Scientist: Which surface does this nanobody cover on its target, a phasin domain-containing protein from an unclassified Ensifer?

Target: MYWAAYSTFLLQETACPELVQKVGARYFTEWKAELLKDAEHDGYSRNQVVSMGTMGFDEMRPKLGDEANRTKFCADAATSQP

Starting nanobody: QVQLVESGGGLVQAGGSLRLSCAASGYISSLKVIGWFRQAPGKEREGVAAMFLLLDTPLYADSVKGRFTISRDKGKNTVYLQMDSLKPEDTATYYCAAAEWRPGRRVKFHWGQGTQVTVSS

This is the structural model for those sequences.
């Protein structure tokens, strides 16, 4: 499941400019790095997490081309922020 | 607390089909993904299929693409794994798993108890 979180952060960073402006692009970079570190600590390959996470990103990204889907996704992401 | 309960495992001949169910209950509103992992004896646990819950987006491991289908019943908070064209190498304990996360926090995992799938040649 680390790869699913990785996919989500890639999507938020690329599809939610209002969120990126609010929290900063560095926040997503740091969070992804921490996720991969946590995954390695738990015995998962960084390369597998990134590979699977990129696959999840590629599957979801076209759906966010629909403005209704993008708005729903980004609104959900905003409620998940600290 | 989140609880995940698997069902639908069993013994089946190669080429046959099984449908696994995963019922989610408890504090499930924060879950972001539900999926299936499997582990055969002496092997590492591997991801099989997952469903991103917000837009019902499936993702599959290459080894099961075209044979397995993940689906969801929103009304029952249940995720299914339809397994067709089963092979002996699909023999494993299948675990339902769910995850939730927030930026700046560790990913939180929830695991079911597992259900055995045995595919005989």
């Amino acid at each position: 499941m680390y790869w699913a979180a990785y996919s989500t952060f890639l999507l938020q960073e690329t599809a939610c400019p209002e969120l990126v402006q609010k929290v900063g692009a560095r926040y997503f970079t740091e969070w992804k790095a921490e996720l991969l570190k946590d995954a390695e600590h738990d015995g998962y390959s960084r390369n597998q997490v990134v590979s699977m996470g990129t696959m999840g990103f590629d599957e979801m990204r076209p759906k966010l081309g629909d403005e209704a889907n993008r708005t729903k996704f980004c609104a959900d992401a905003a409620t998940s922020q600290p | 607390q989140v609880q995940l309960v698997e069902s639908g495992g069993g013994l089946v001949q190669a080429g046959g089909s099984l449908r696994l169910s995963c019922a989610a209950s408890g504090y499930i509103s924060s879950l972001k993904v539900i999926g299936w992992f499997r582990q055969a004896p002496g092997k590492e646990r591997e991801g099989v299929a997952a469903m991103f819950l917000l837009l019902d987006t499936p993702l599959y491991a290459d080894s099961v693409k075209g044979r397995f289908t993940i689906s969801r019943d929103k009304g029952k908070n249940t995720v299914y794994l339809q397994m067709d064209s089963l092979k002996p190498e699909d023999t494993a304990t299948y675990y339902c798993a769910a995850a939730e996360w927030r930026p700046g926090r560790r990913v939180k995992f929830h695991w079911g108890q597992g259900t055995q799938v045995t595919v005989s040649s």

Colleague: A largely helical face, with nonpolar side chains from the target's Met1 to Phe9 and around Met60 and Phe73, bordered by acidic Asp38 and Asp76. Numbering is sequential along each chain, without an antibody scheme. Structures and binding effects alike are computed, not measured, and may be mistaken.

Scientist: What does W101M/P103I/R105Q do in CDR3?

Colleague: Predicted binding is improved, and this becomes the current lead. Met101 keeps tryptophan's contacts with the target's Ala5, Thr8 and Phe9, giving up Ala4. Ile103 trades proline's contacts with target Phe9, Ser80 and Gln81 for Leu19, retaining Tyr27, which now hydrogen-bonds to the binder's Gly104 backbone. Position 105 only grazes target Trp31 either way. The loop may fit this nonpolar patch better, but no mutation can be credited alone.

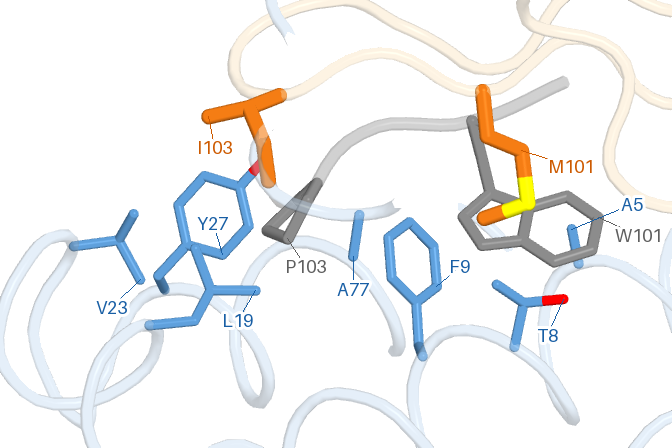
P103I and W101M near target Phe9, Leu19 and Tyr27, with old side chains gray, new ones orange and target residues blue. Each close-up shows one of several predicted models, with close polar atoms joined by dashes; only those that persist from model to model count as bonds in the text.

Scientist: And L54V, in CDR2?

Colleague: It is expected to enhance affinity and is carried forward. Valine meets the same target residues as leucine: Lys72, Phe73 and Asp76. A shorter, branched side chain may sit more comfortably there, although the contacts don't show why.

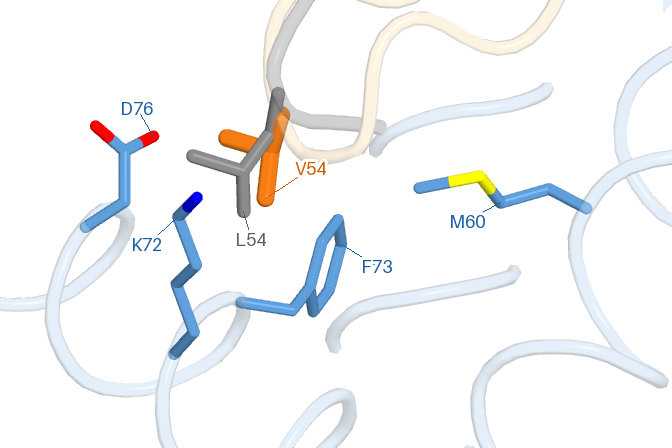
L54V beside target Lys72, Phe73 and Asp76.

Scientist: What about V54L/A99V/Q105E?

Colleague: Predicted binding is essentially unchanged, so the current lead stays. Leu54 keeps the same partners. In CDR3, Val99 reaches target Met1 and Ala5, where alanine only brushed Met1, and Glu105 loses glutamine's contact with target Pro82. A gain at 99 could be offsetting the return to leucine.

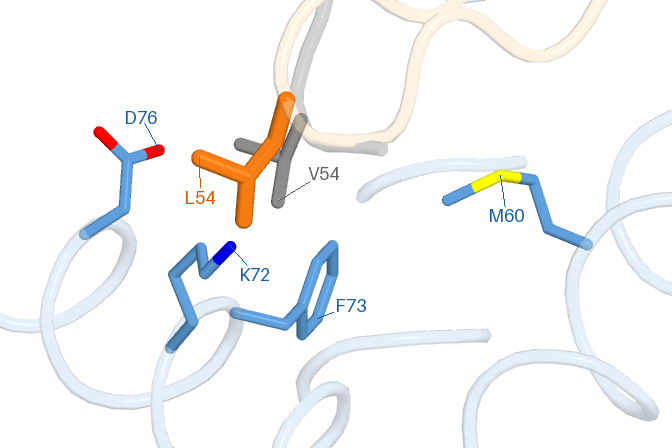
V54L beside target Lys72, Phe73 and Asp76.

Scientist: How does S29A/L55F fare?

Colleague: It is inferior by the score. Ala29 in CDR1 loses serine's faint contacts. Phe55 in CDR2 adds target Lys63, Leu64, Lys72 and Phe73 to leucine's Met60 and Asn69, while the binder's Thr57 loses its hydrogen bond to Lys63. Touching more residues need not mean fitting better.

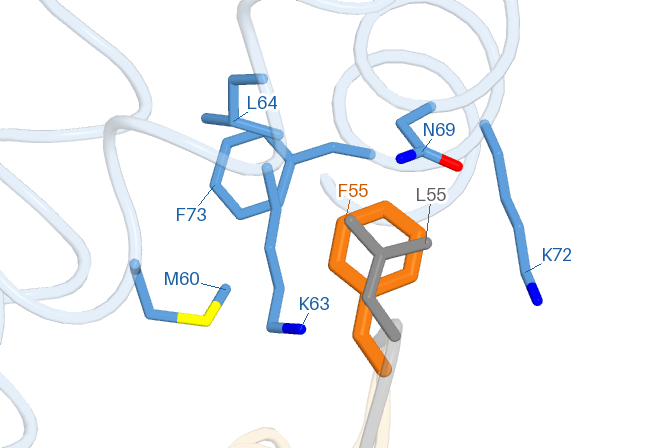
L55F among target Met60, Lys63, Leu64 and Phe73.

Scientist: And T57S/A98H?

Colleague: The pair is predicted to weaken binding. Ser57 keeps the hydrogen bond to target Lys63 but loses Glu59. His98, like alanine, hardly reaches target Met1, and the binder's framework Phe37 moves from Met1 to Tyr44. The bulky histidine may disturb how the nanobody sits.

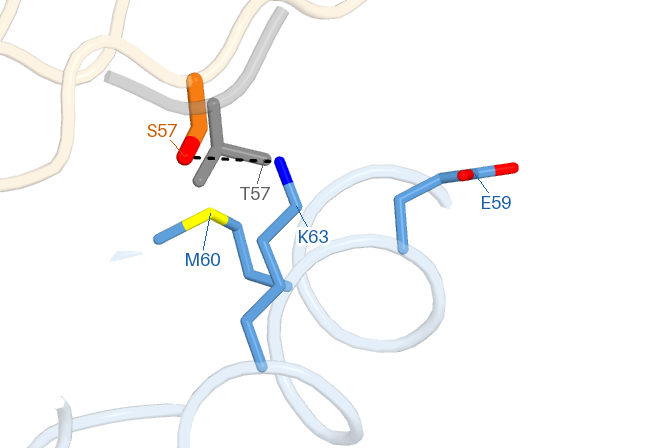
T57S beside target Glu59, Met60 and Lys63.

Scientist: What comes of K32Y/V54M/R106N?

Colleague: Predicted binding is greatly reduced. In CDR1, Tyr32 retains target Thr8 and Ser80 but loses lysine's salt bridge and hydrogen bond with Asp76. Met54 keeps valine's partners, while Asn106 in CDR3 drops arginine's salt bridges to target Glu34 and Asp38. Lost charge pairing may contribute, though the mutations aren't separated.

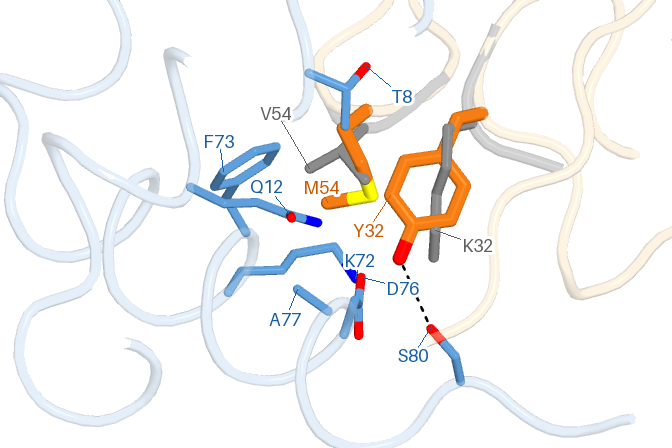
K32Y and V54M near target Thr8, Phe73, Asp76 and Ser80.

Scientist: Does Q105R alone matter?

Colleague: It is about level by the score and isn't kept. Arginine leaves target Pro82 and merely skims Trp31. This suggests that the first trial's gain came from positions 101 or 103.

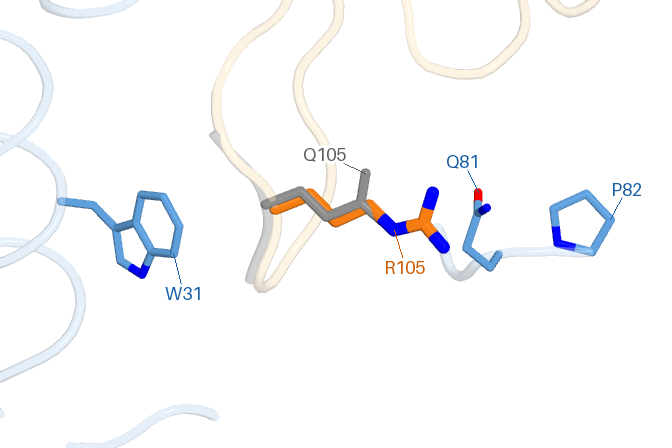
Q105R near target Trp31, Gln81 and Pro82.

Scientist: What about V33I/P58V/F109L?

Colleague: These are expected to reduce affinity. Ile33 in CDR1 adds target Met1 to Ala4, and Val58 in CDR2 loses a marginal contact with target Glu59. Leu109 in CDR3 holds target Met1 and Tyr2 but loses Ala5. Leucine may cover that patch less well than a flat ring, or replacing proline may loosen CDR2.

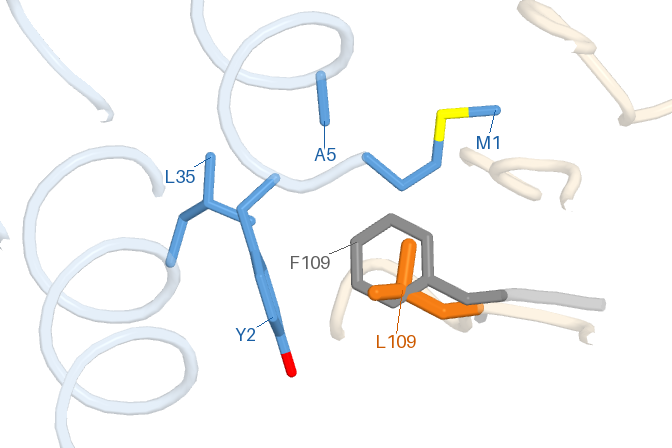
F109L near target Met1, Tyr2 and Ala5.

Scientist: And Q105L?

Colleague: Predicted binding is effectively unchanged, and glutamine stays. Both side chains rest against target Pro82. With polar, charged and nonpolar residues performing alike, position 105 seems to contribute little.

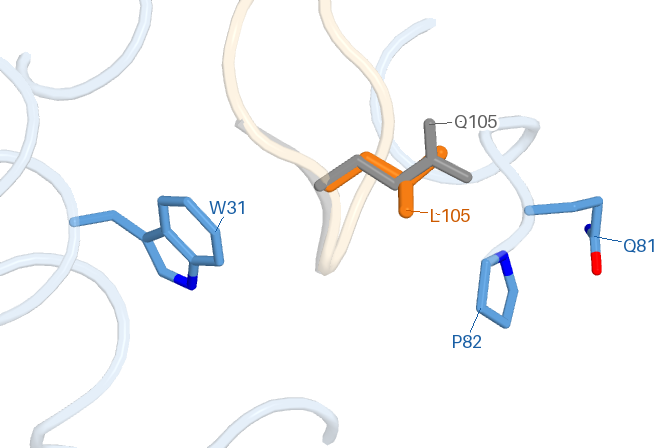
Q105L near target Trp31, Gln81 and Pro82.

Scientist: How does P58Y/G104R/R106E compare?

Colleague: It is inferior to the current lead by the score. Tyr58 stays peripheral. Arg104 keeps the backbone bond to target Tyr27, adding contact with Val23 and a hydrogen bond to Lys22's backbone. Glu106 replaces two salt bridges with a negative charge near target Glu34 and Asp38. Repulsion is plausible, as is strain from replacing a flexible glycine.

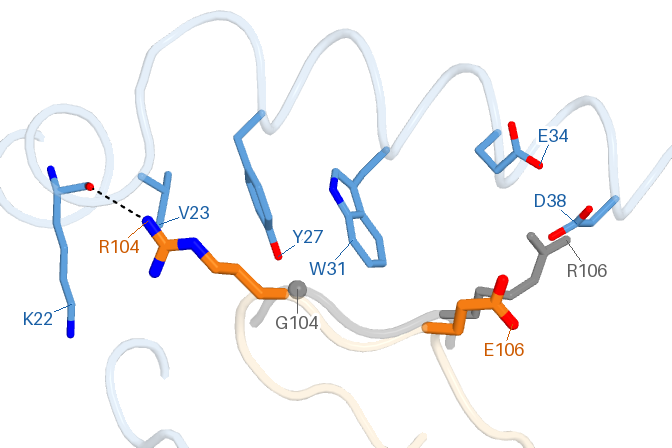
G104R and R106E with target Lys22, Tyr27, Glu34 and Asp38.

Scientist: What does S29G do?

Colleague: It is predicted neither to strengthen nor to weaken binding appreciably, and isn't kept. Serine's glancing contacts with target Asp76 and Ser80 give way to an equally faint one with Gln81, as befits a position at the rim.

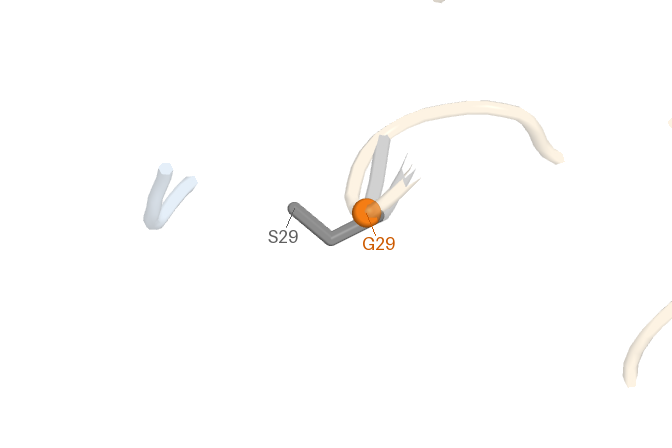
S29G, with no target residue close enough to draw.

Scientist: And T57G?

Colleague: It is superior by the score and becomes the current lead. Glycine gives up threonine's hydrogen bond to target Lys63 and most of its contact with Glu59 and Met60. However, the binder's Leu55 now reaches target Leu64 and Phe73. Removing the side chain may let CDR2 settle into that hydrophobic site, outweighing the lost bond.

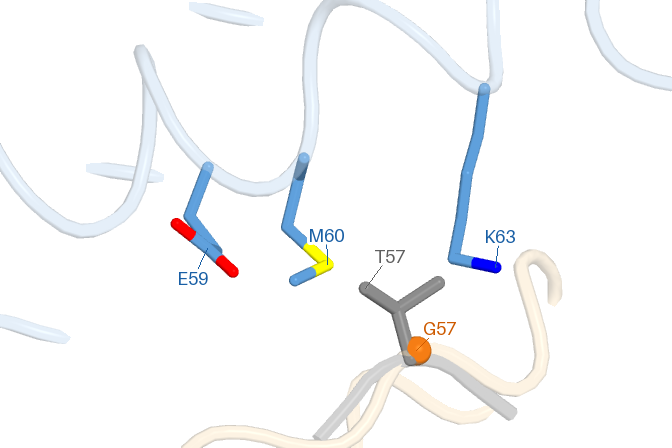
T57G beside target Glu59, Met60 and Lys63.

Scientist: What follows from G104D/F109Y?

Colleague: Predicted binding is reduced. Asp104 loses glycine's backbone bond to target Tyr27, while Tyr109 keeps phenylalanine's partners. The nanobody shifts, pulling its Lys32 from target Thr8 and Ser80 and its Phe37 from Met1. The loop may need glycine's flexibility, though the added hydroxyl could also matter.

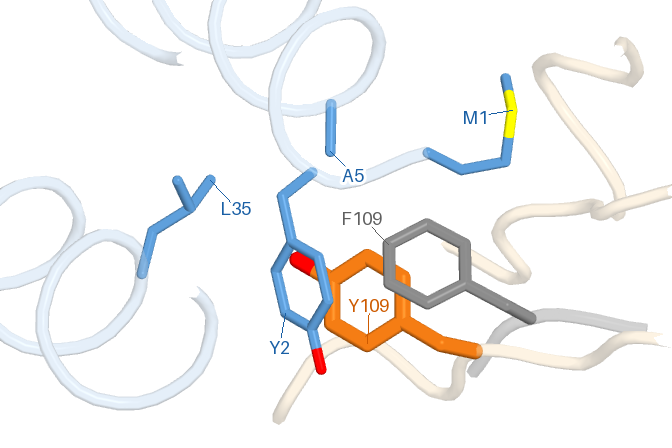
F109Y beside target Met1, Tyr2 and Ala5.

Scientist: And S29L/V33I/G57L?

Colleague: This set is predicted to weaken binding substantially. Leu29 finds no lasting partner, and Ile33 again adds target Met1. Leu57 lies against target Met60 and Lys63, but the binder's Leu55 loses Leu64 and Phe73. That fits the idea that bulk at 57 keeps its neighbour out of that site.

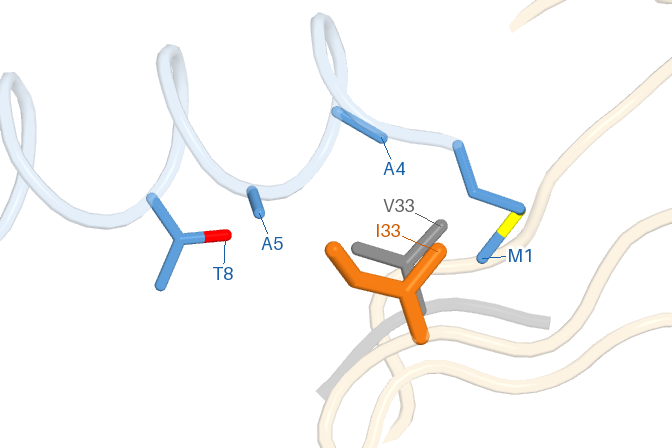
V33I near target Met1 and Ala4.

Scientist: What about L55W/V107W/F109M?

Colleague: It is far inferior by the score. Trp55 adds target Met60 and Asn69. In CDR3, Trp107 loses valine's contact with target Ala5 but gains Trp31, Glu34 and a hydrogen bond to Asp38. Met109 also loses Ala5. The binder shifts, again loosening its Lys32 and Phe37, so the large rings may fit only by displacing it.

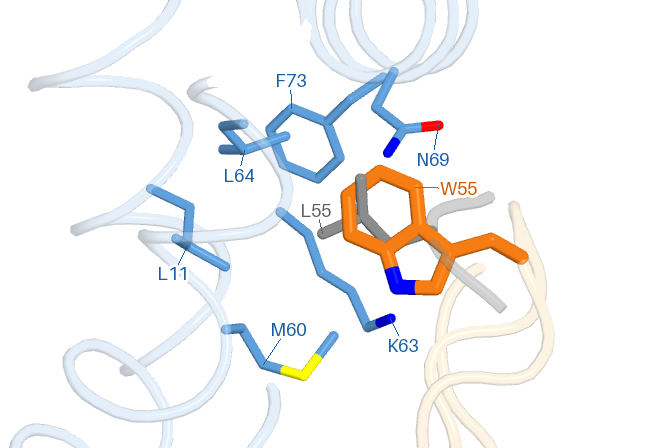
L55W among target Met60, Lys63, Leu64 and Phe73.

Scientist: How does R106P fare?

Colleague: Predicted binding is about unchanged, and arginine stays. Proline keeps contact with target Trp31 while losing both salt bridges, to Glu34 and Asp38. Those bridges appear dispensable, unless proline compensates by stiffening the loop. Their loss alone is therefore a poor explanation for the earlier results with Asn106 and Glu106.

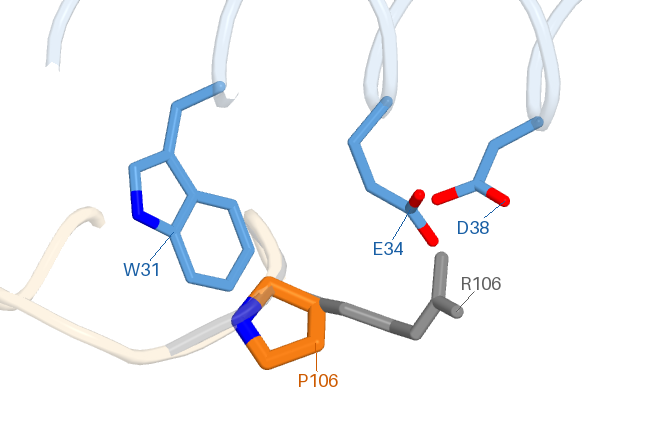
R106P near target Trp31, Glu34 and Asp38.

Scientist: And A98T/M101L/F109L?

Colleague: They are expected to reduce affinity sharply. Thr98 remains marginal, Leu101 keeps methionine's partners, and Leu109 again loses target Ala5. The binder's Gly104 loses its bond to target Tyr27, and its framework Trp111 leaves Met1. CDR3 may be seated less well, but the cause isn't isolated.

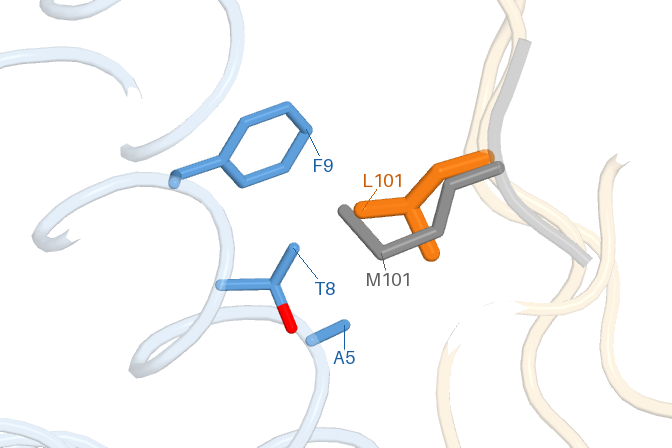
M101L against target Ala5, Thr8 and Phe9.

Scientist: What does I34M/A99V do?

Colleague: It is predicted to strengthen binding and is kept. Position 34 in CDR1 has no stable target contact before or after. Val99 again reaches target Met1 and Ala5, and the binder's Ala50 and Phe52 gain contact with Trp3. Valine plausibly fills a small nonpolar gap, though Met34 could help indirectly.

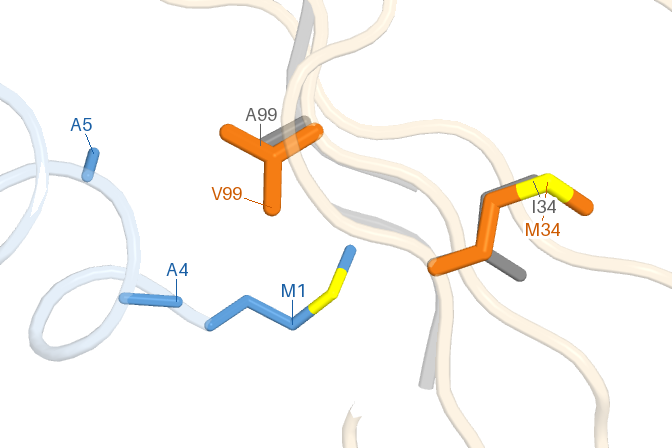
A99V and I34M, with target Met1, Ala4 and Ala5.

Scientist: Which design is best overall?

Colleague: That one, carrying I34M/L54V/T57G/A99V/W101M/P103I/R105Q. It is far superior to the start by the score, with a confidently predicted interface.

Final nanobody: QVQLVESGGGLVQAGGSLRLSCAASGYISSLKVMGWFRQAPGKEREGVAAMFLVLDGPLYADSVKGRFTISRDKGKNTVYLQMDSLKPEDTATYYCAAVEMRIGQRVKFHWGQGTQVTVSS

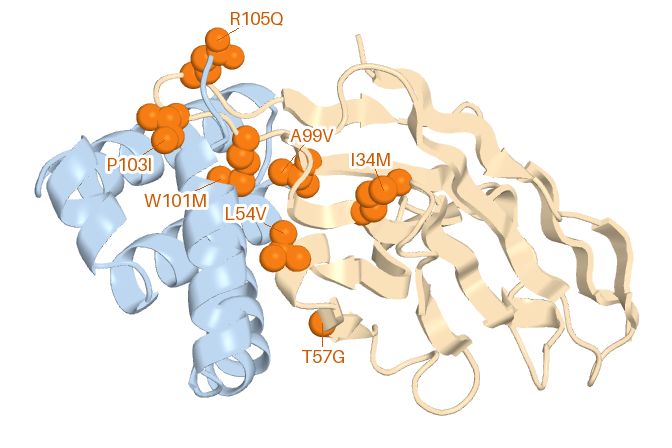
The final complex, with the target pale blue, the binder pale orange and the side chains that differ from the start as orange spheres.

Scientist: So what does this target want from a binder?

Colleague: The predictions favor close nonpolar cover of its first helix and Met1, supplied by the binder's Val33, Phe37, Phe52, Val99, Met101, Val107 and Phe109. Ile103 and the Gly104 backbone engage target Tyr27, while Lys32 pairs with target Asp76. Near target Phe73, they favor compact Val54 and Leu55, with no side chain at 57. Positions 29 and 105 look tolerant, and 106 accepts proline as well as arginine.

They disfavor aromatic bulk at 55 or 107, larger residues at 98, leucine at 57, and replacing Lys32, Gly104 or Phe109. Those cautions are tentative, since each comes from combined mutations. Overall, modelled binding rewards side chains that fit without displacing their neighbours more than it rewards extra contacts.